Q: The target is a DinB family protein from Halomonas: MSEPQDTACLDSLIEENRLALHQLQTFLERLAPAVYRHAFGPTRRQSLGKHVRHILDHYDALLAGAGVGSIDYENRRRDQRLEAEPSLAVARLVAIGTALSCLEAHQSATLRVRYPVEGASGCLSLTTSLARELAFLTSHTVHHMALLGMMAESLGVTLPAHFGVHPSTLRFWQRSATPPQTGSFARSSKPRLALSD

The starting design is an 88-residue minibinder: GDDDDDDSEDNKKFWEIIEIYLEAFQKVEKQIKNKKTKEAKAIRKRIKKLKKVLKNPKASRSDGRKALKELEKAINAYVKAKKKKKLQ

Predicted starting complex, target first:
């Protein structure tokens, strides 16, 4: 039983991440900047902008680390302009999506990821792979998108269906939805589909 | 045509967006393993051109869009060439 080629697996994981980033891009392009900046929580330290910048920082860390064989998600730039200006965040997000397409199969060889631990200069160097880190980033991105969606809804924003849903779950739903659903007990209203209303 | 006296904030954001793309694509160019290919040389050329536009205080937004689009095309050509090599 041969596993898929590393190149084919890498390409699928790249496209999975680019799909999530495209959904985030579409959401941000429709979002009022005041909503993007709105401060939440008792300490006023949460915002959509901070979650988006956090997502972007992780991709930047992966892209920087893949070329040198060591990824450090804790060494992040934290560019505050990305938290304040959704148009700048969109530009970075689009650029990241394009840069992900430039990743090469030789970069999928064994990588190290740095993990801080307690102690003097404590930092573990964990063995990983580019494929594993891309799979992690899909879940990380989707997790933060779900939080973004909840925050935006609390301010009255209507979300697209499936915003913040993991690509693997979307694929499962699409396969299961190919046959018509009988839904005999659940048809009190139709959900909005991804297709035009 | 160049639209005179755009809103100062909109113009600032426009050029900040161009800078963000340039920064990301410079990182891509630096990580290309074989820098002698046609595609790698094209990316480097378009990066230099976009830098020149950014340094020119008389550059229009149209100049910026054109230079960025040309860089994006060079990046896409590199991605396509990479995919074609994998399929062969």

Where do they meet?

A: The binder's first and third helices lie against a largely helical surface. Target Leu88, Ala91, Ala95, Ala99 and Cys102 offer nonpolar packing, bordered by charged residues such as Arg77, Glu85 and Arg92. All structures and effects here are a model's predictions, plausible but unverified by experiment. Replacements are always in the binder, and each design is compared with the template, the best design so far.

Q: How does the design with Val28Glu and Lys82Arg compare with the template?

A: Its predicted affinity falls far short, and no reliable pose emerges. In the template, Val28 packs against target Ala99 and Cys102, while Lys82 hydrogen-bonds to the target backbone at Ser101 and Leu103. Burying a charge at 28 may be costly, though either replacement could be responsible.

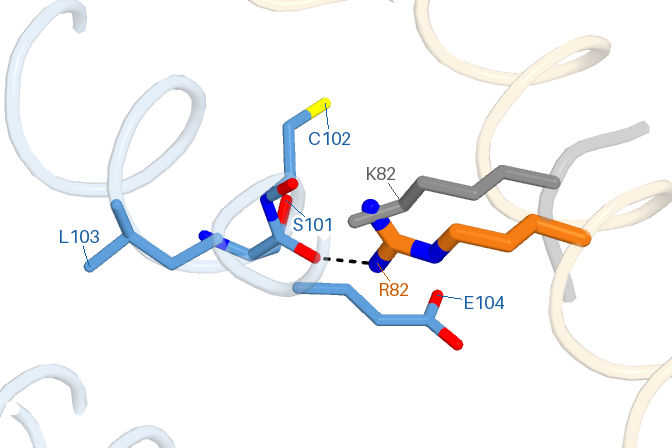
Lys82Arg near target Ser101, Cys102, Leu103 and Glu104, with the old side chain gray, the new one orange and target residues blue. Each close-up shows one of several predicted models, with close polar atoms joined by dashes; the text goes by what most predictions agree on, which may be fewer bonds.

Q: Could Lys13Asn with Gln31Glu weaken the interaction?

A: Yes, it likely does, and the binder's placement becomes uncertain. Lys13 forms a salt bridge with target Glu85, although it also sits near the like-charged Arg37. Neutral asparagine cannot keep that bridge, and glutamate adds a charge where Gln31 grazes target Leu63, Gly67 and Gln107.

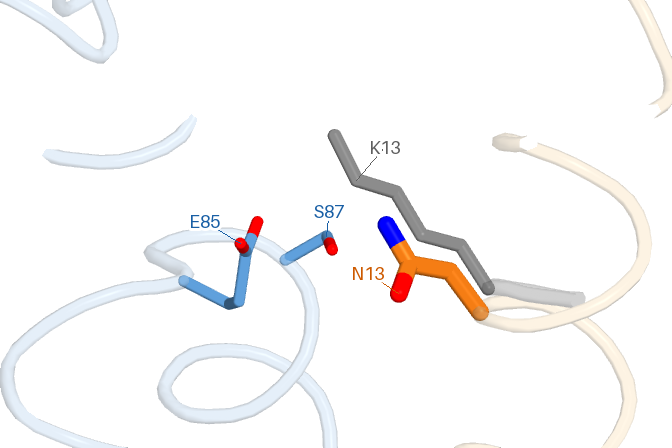
Lys13Asn near target Glu85 and Ser87.

Q: Does the design with Val79His and Lys86His bind less well?

A: Yes, much less well in the prediction, with no dependable pose. In the third helix, Val79 rests on target Ser101, and Lys86 touches target Thr7 and pairs with Asp11. Histidine may be too bulky at 79 and, being mostly uncharged, a poor partner for the aspartate.

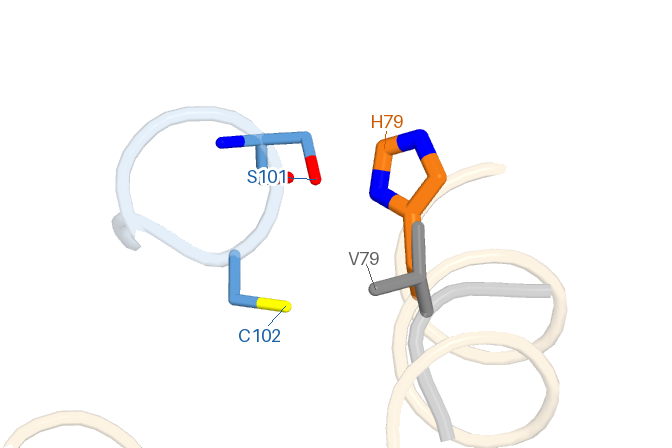
Val79His near target Ser101 and Cys102.

Q: Will Tyr21Leu let the binder engage the target more strongly?

A: No, less strongly, by prediction. Tyr21, in the first helix, covers target Ala91, Val94 and Ala95. Leucine's branched shape may suit that patch less well, but without a trustworthy pose the cause stays open.

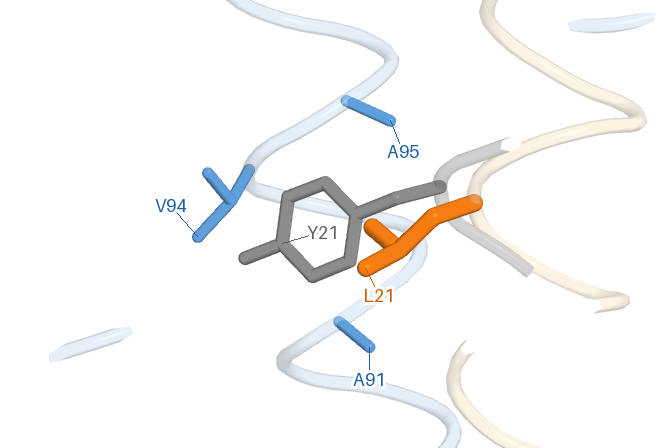
Tyr21Leu near target Ala91, Val94 and Ala95.

Q: How would you characterise the impact of Glu23Tyr and Val79Thr on the bound state?

A: The modelled bound state is destabilised. Glu23 forms salt bridges with target Arg77 and Arg92, whereas tyrosine only packs against them and Asp60. Thr79 merely brushes target Ser101 and Cys102. Binder Lys82 gains a hydrogen bond to the backbone of target Cys102, apparently too little to compensate.

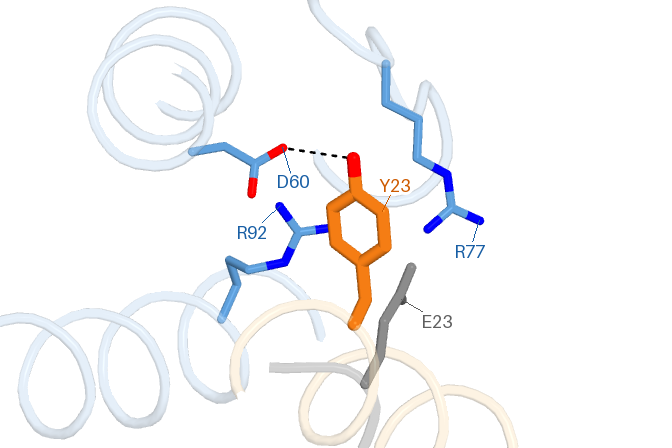
Glu23Tyr near target Asp60, Arg77 and Arg92.

Q: What is your best estimate: do Ile20Leu and Phe25Lys strengthen, weaken or preserve binding?

A: They weaken it greatly, by this estimate, and leave the pose unresolved. Ile20 packs against target Leu88, Ala91 and Arg92, and Phe25 against Thr98. Exchanging a nonpolar ring for a charge is the more drastic change, but this design cannot separate the two.

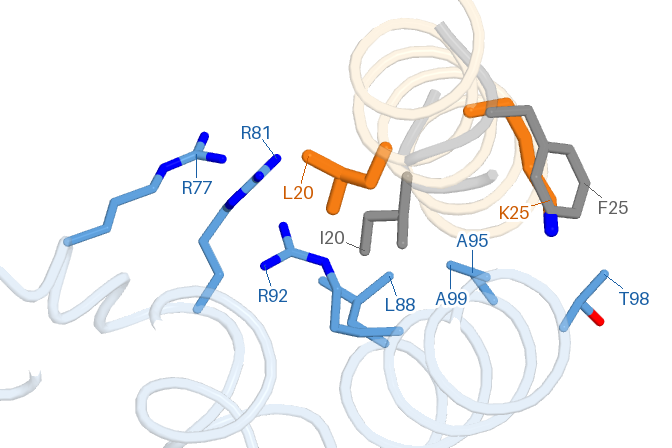
Ile20Leu and Phe25Lys, laid onto the template's pose, near target Leu88, Arg92, Ala95 and Thr98.

Q: How do Ile20Thr and Lys86Arg compare with the template?

A: This design outperforms it in predicted affinity and becomes the template. Thr20, branched like isoleucine but bearing a hydroxyl, keeps the packing on target Leu88, Ala91 and Arg92 and adds a hydrogen bond to Arg92. Arg86 retains lysine's contacts with target Thr7 and Asp11, and binder Lys27 now meets target Leu63 and Ala64. The added contacts may explain the gain, though neither replacement is isolated.

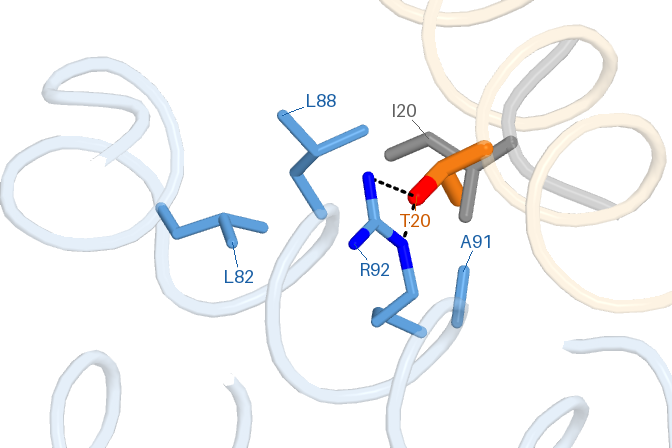
Ile20Thr near target Leu88, Ala91 and Arg92.

Q: Could Glu72Thr with Lys82Met weaken the interaction?

A: Yes, weaker binding is expected. Position 72 has no lasting target contact either way. Met82 packs against target Cys102 and Glu104, but lacks the amino group that bonds Lys82 to the backbone of Ser101 and Leu103, which plausibly accounts for the decline. Binder Gln31 also loses a hydrogen bond to the backbone of target Leu63.

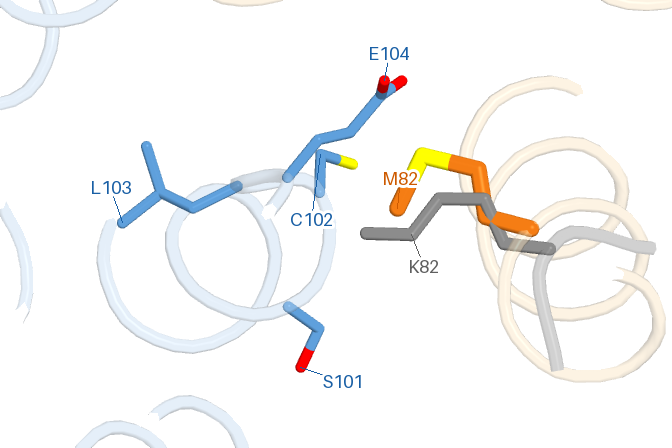
Lys82Met near target Ser101, Cys102, Leu103 and Glu104.

Q: Does the Phe25Glu design bind less well?

A: Yes, it is predicted to bind far less well, and cannot be placed with confidence. Phe25 lies on target Ala95 and Thr98. Glutamate removes that broad nonpolar surface and brings a charge neither residue can balance, suggesting that the ring's packing matters.

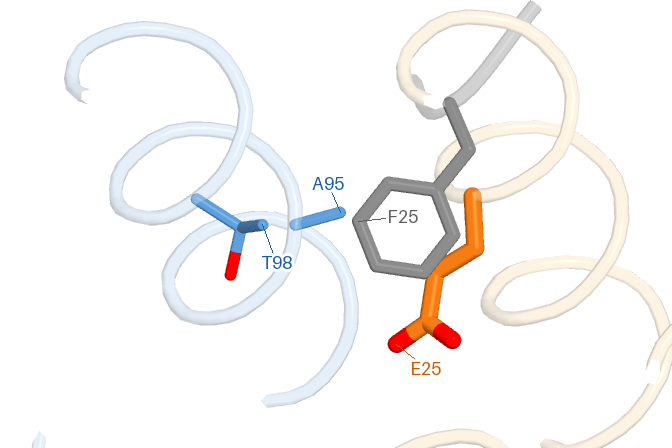
Phe25Glu near target Ala95 and Thr98.

Q: Will Gln31Asp and Lys33Pro let the binder engage more strongly?

A: No, far less strongly in the model. Gln31 bonds to the backbone of target Leu63 and packs against Gln107, while the shorter aspartate only skims Leu63 and Gly67. In the adjoining loop, proline gives up Lys33's contact with target His106. The disturbance seems to spread: binder Thr20 loses target Leu88 and its hydrogen bond to Arg92, and binder Lys27 loses Leu63.

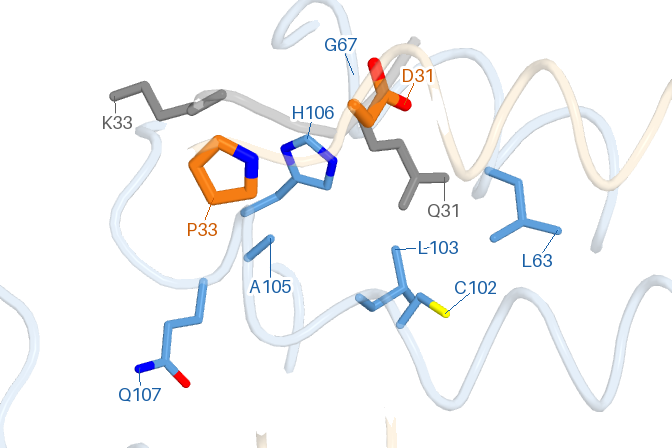
Gln31Asp and Lys33Pro near target Leu63, Gly67, His106 and Gln107.

Q: What do Thr20Glu and Arg65Lys do to the bound state?

A: They are predicted to destabilise it severely. Glu20 forms salt bridges with target Arg81 and Arg92, but abandons threonine's packing and approaches the negative Asp79. Binder Glu16 loses its own bridge to Arg81, and binder Lys27 leaves target Leu63 and Ala64. Lys65 touches target Leu195, where arginine had no stable contact, and binder Val79 gains Cys102. The new contacts seem not to repay those lost.

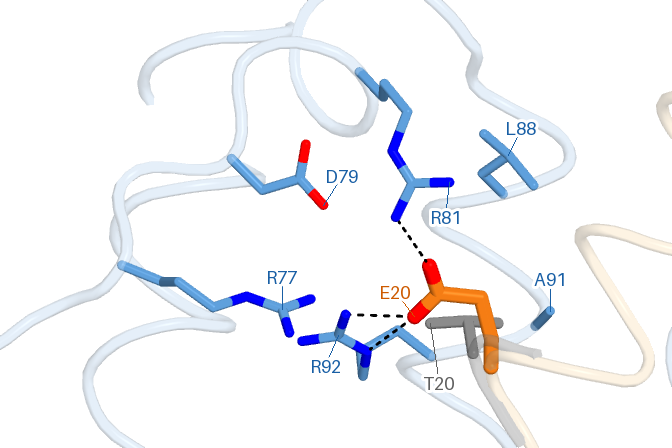
Thr20Glu near target Asp79, Arg81, Leu88 and Arg92.

Q: What is your estimate for Ala24Gln with Phe25His?

A: Binding weakens sharply, by this estimate, with no convincing pose. Ala24 and Phe25 both rest on target Ala95, and Phe25 also on Thr98. Two polar side chains probably suit this largely nonpolar patch poorly, even though histidine keeps a ring.

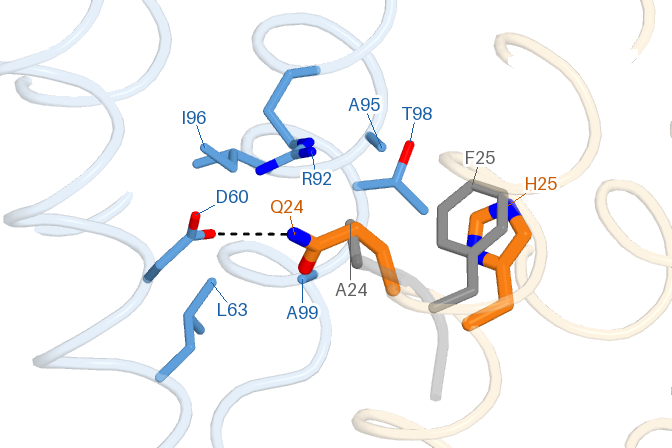
Ala24Gln and Phe25His near target Ala95, Ile96, Thr98 and Ala99.

Q: How does the design with Val28Arg and Arg65Ser compare?

A: It falls far below the template in predicted affinity, and its pose is undetermined. Arg65 has no regular target contact, so suspicion falls on losing Val28's fit against target Ala99 and Cys102. Both charges have now fared badly at 28, though each alongside another replacement.

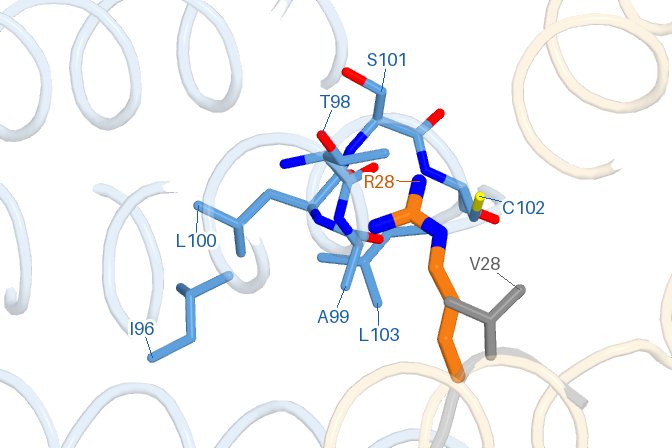
Val28Arg, laid onto the template's pose, near target Ala99, Cys102 and Leu103.

Q: Could Gln31Met weaken the interaction?

A: Unlikely; it is predicted to strengthen it greatly, and this design becomes the template. Methionine gives up glutamine's hydrogen bond to target Leu63, but packs against Leu63, Cys102 and Leu103, while its backbone bonds to Gln107. A flexible, nonpolar side chain appears to suit these hydrophobic neighbours. Binder Lys35 gains a salt bridge with target Glu104, while binder Lys33 leaves His106.

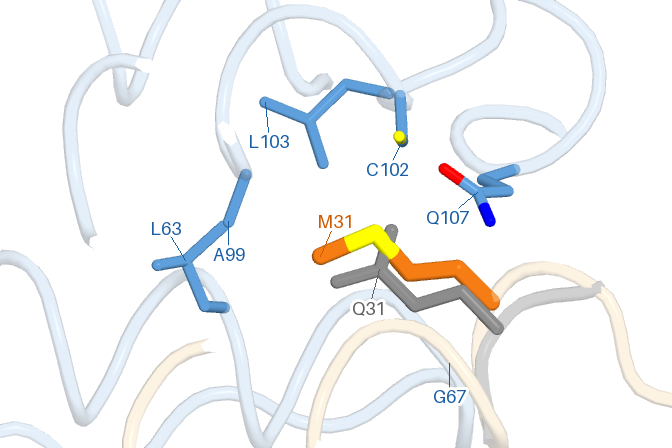
Gln31Met near target Leu63, Cys102, Leu103 and Gln107.

Q: Does the design with Ile17Trp and Tyr21Phe bind less well?

A: No, about as well, by prediction, so the template stays. Ile17 packs against target Ala91, whereas the larger tryptophan only grazes Ser87, Leu88 and Ala91. Phe21 keeps tyrosine's contacts. Binder Ala24 gains target Ile96, while binder Thr20 loses Leu88 and its hydrogen bond to Arg92, changes that may offset each other.

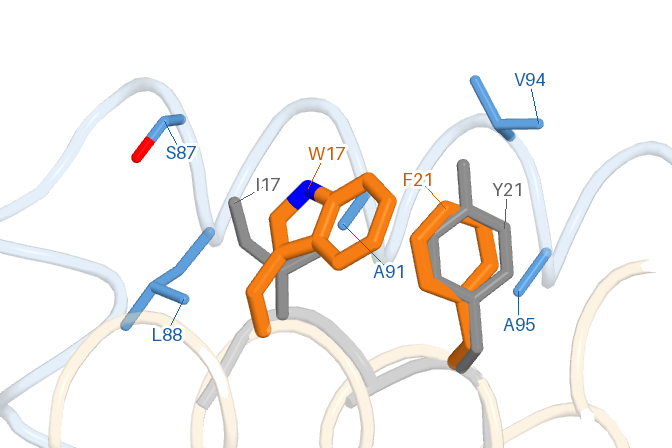
Ile17Trp and Tyr21Phe near target Ser87, Leu88, Ala91, Val94 and Ala95.

Q: Will Tyr21Phe alone let the binder engage more strongly?

A: No, about as strongly in the model, and it is not carried forward. Phenylalanine covers target Ala91, Val94 and Ala95 just as tyrosine does, so the hydroxyl appears dispensable.

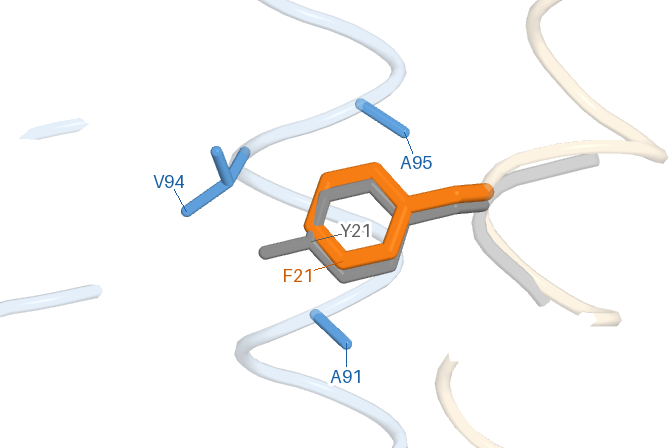
Tyr21Phe near target Ala91, Val94 and Ala95.

Q: How do Tyr21Lys and Ala24Val affect the bound state?

A: The predicted bound state is stabilised, and both are kept. Lys21 loses target Val94 but still packs against Ala91 and Ala95, presumably through its hydrocarbon stem. Where Ala24 touches only target Ala95, valine also reaches Arg92 and Ile96. Binder Ile17 gains target Leu88 and binder Lys33 regains His106, while binder Lys27 and Lys35 lose salt bridges to target Asp60 and Glu104. Fuller packing may explain the gain, but neither replacement can take sole credit.

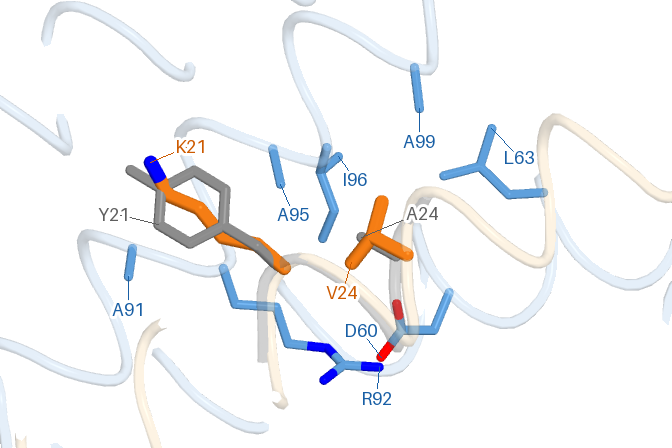
Tyr21Lys and Ala24Val near target Ala91, Arg92, Ala95 and Ile96.

Q: Which design is best overall?

A: That last one, carrying Ile20Thr, Tyr21Lys, Ala24Val, Gln31Met and Lys86Arg. Its interface is confidently modelled, and it is predicted to bind far better than the start.

Its sequence is: GDDDDDDSEDNKKFWEIIETKLEVFQKVEKMIKNKKTKEAKAIRKRIKKLKKVLKNPKASRSDGRKALKELEKAINAYVKAKKKKRLQ

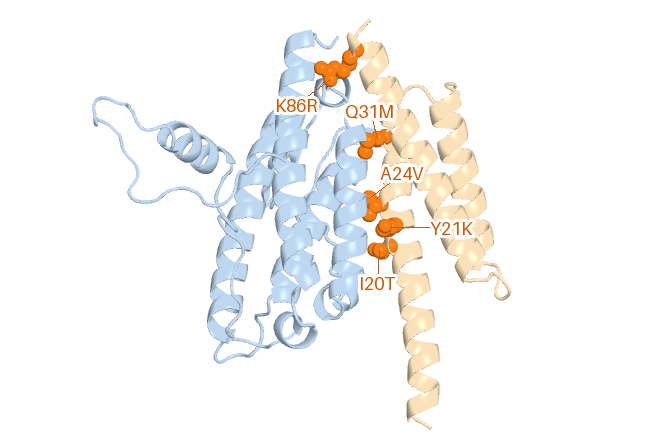
The final complex, with the target pale blue, the binder pale orange and side chains that differ from the start as orange spheres.

Q: What does this target want from a binder?

A: The predictions favor a largely nonpolar face on the binder's first helix: valine at 24 against target Ala95 and Ile96, phenylalanine at 25 over Thr98, valine at 28 against Ala99 and Cys102, and methionine at 31 among Leu63, Cys102 and Leu103. The last is the clearest single gain. Position 20 favors threonine, which both packs and bonds to target Arg92. Position 21 accepts tyrosine or phenylalanine, or lysine alongside Val24, but fares worse with leucine.

Around that core, they favor keeping binder Lys13 paired with target Glu85, and binder Glu23 with target Arg77 and Arg92. The binder's third helix contributes Val79 against target Ser101, Lys82 bonded to the target backbone, and a positive side chain at 86 facing Asp11.

They argue against charges at binder positions 25 and 28, acidic residues at 20 and 31, and polar residues at 24 and 25 together. Of these warnings, only glutamate at 25 is seen in isolation; the rest are inferred from paired replacements.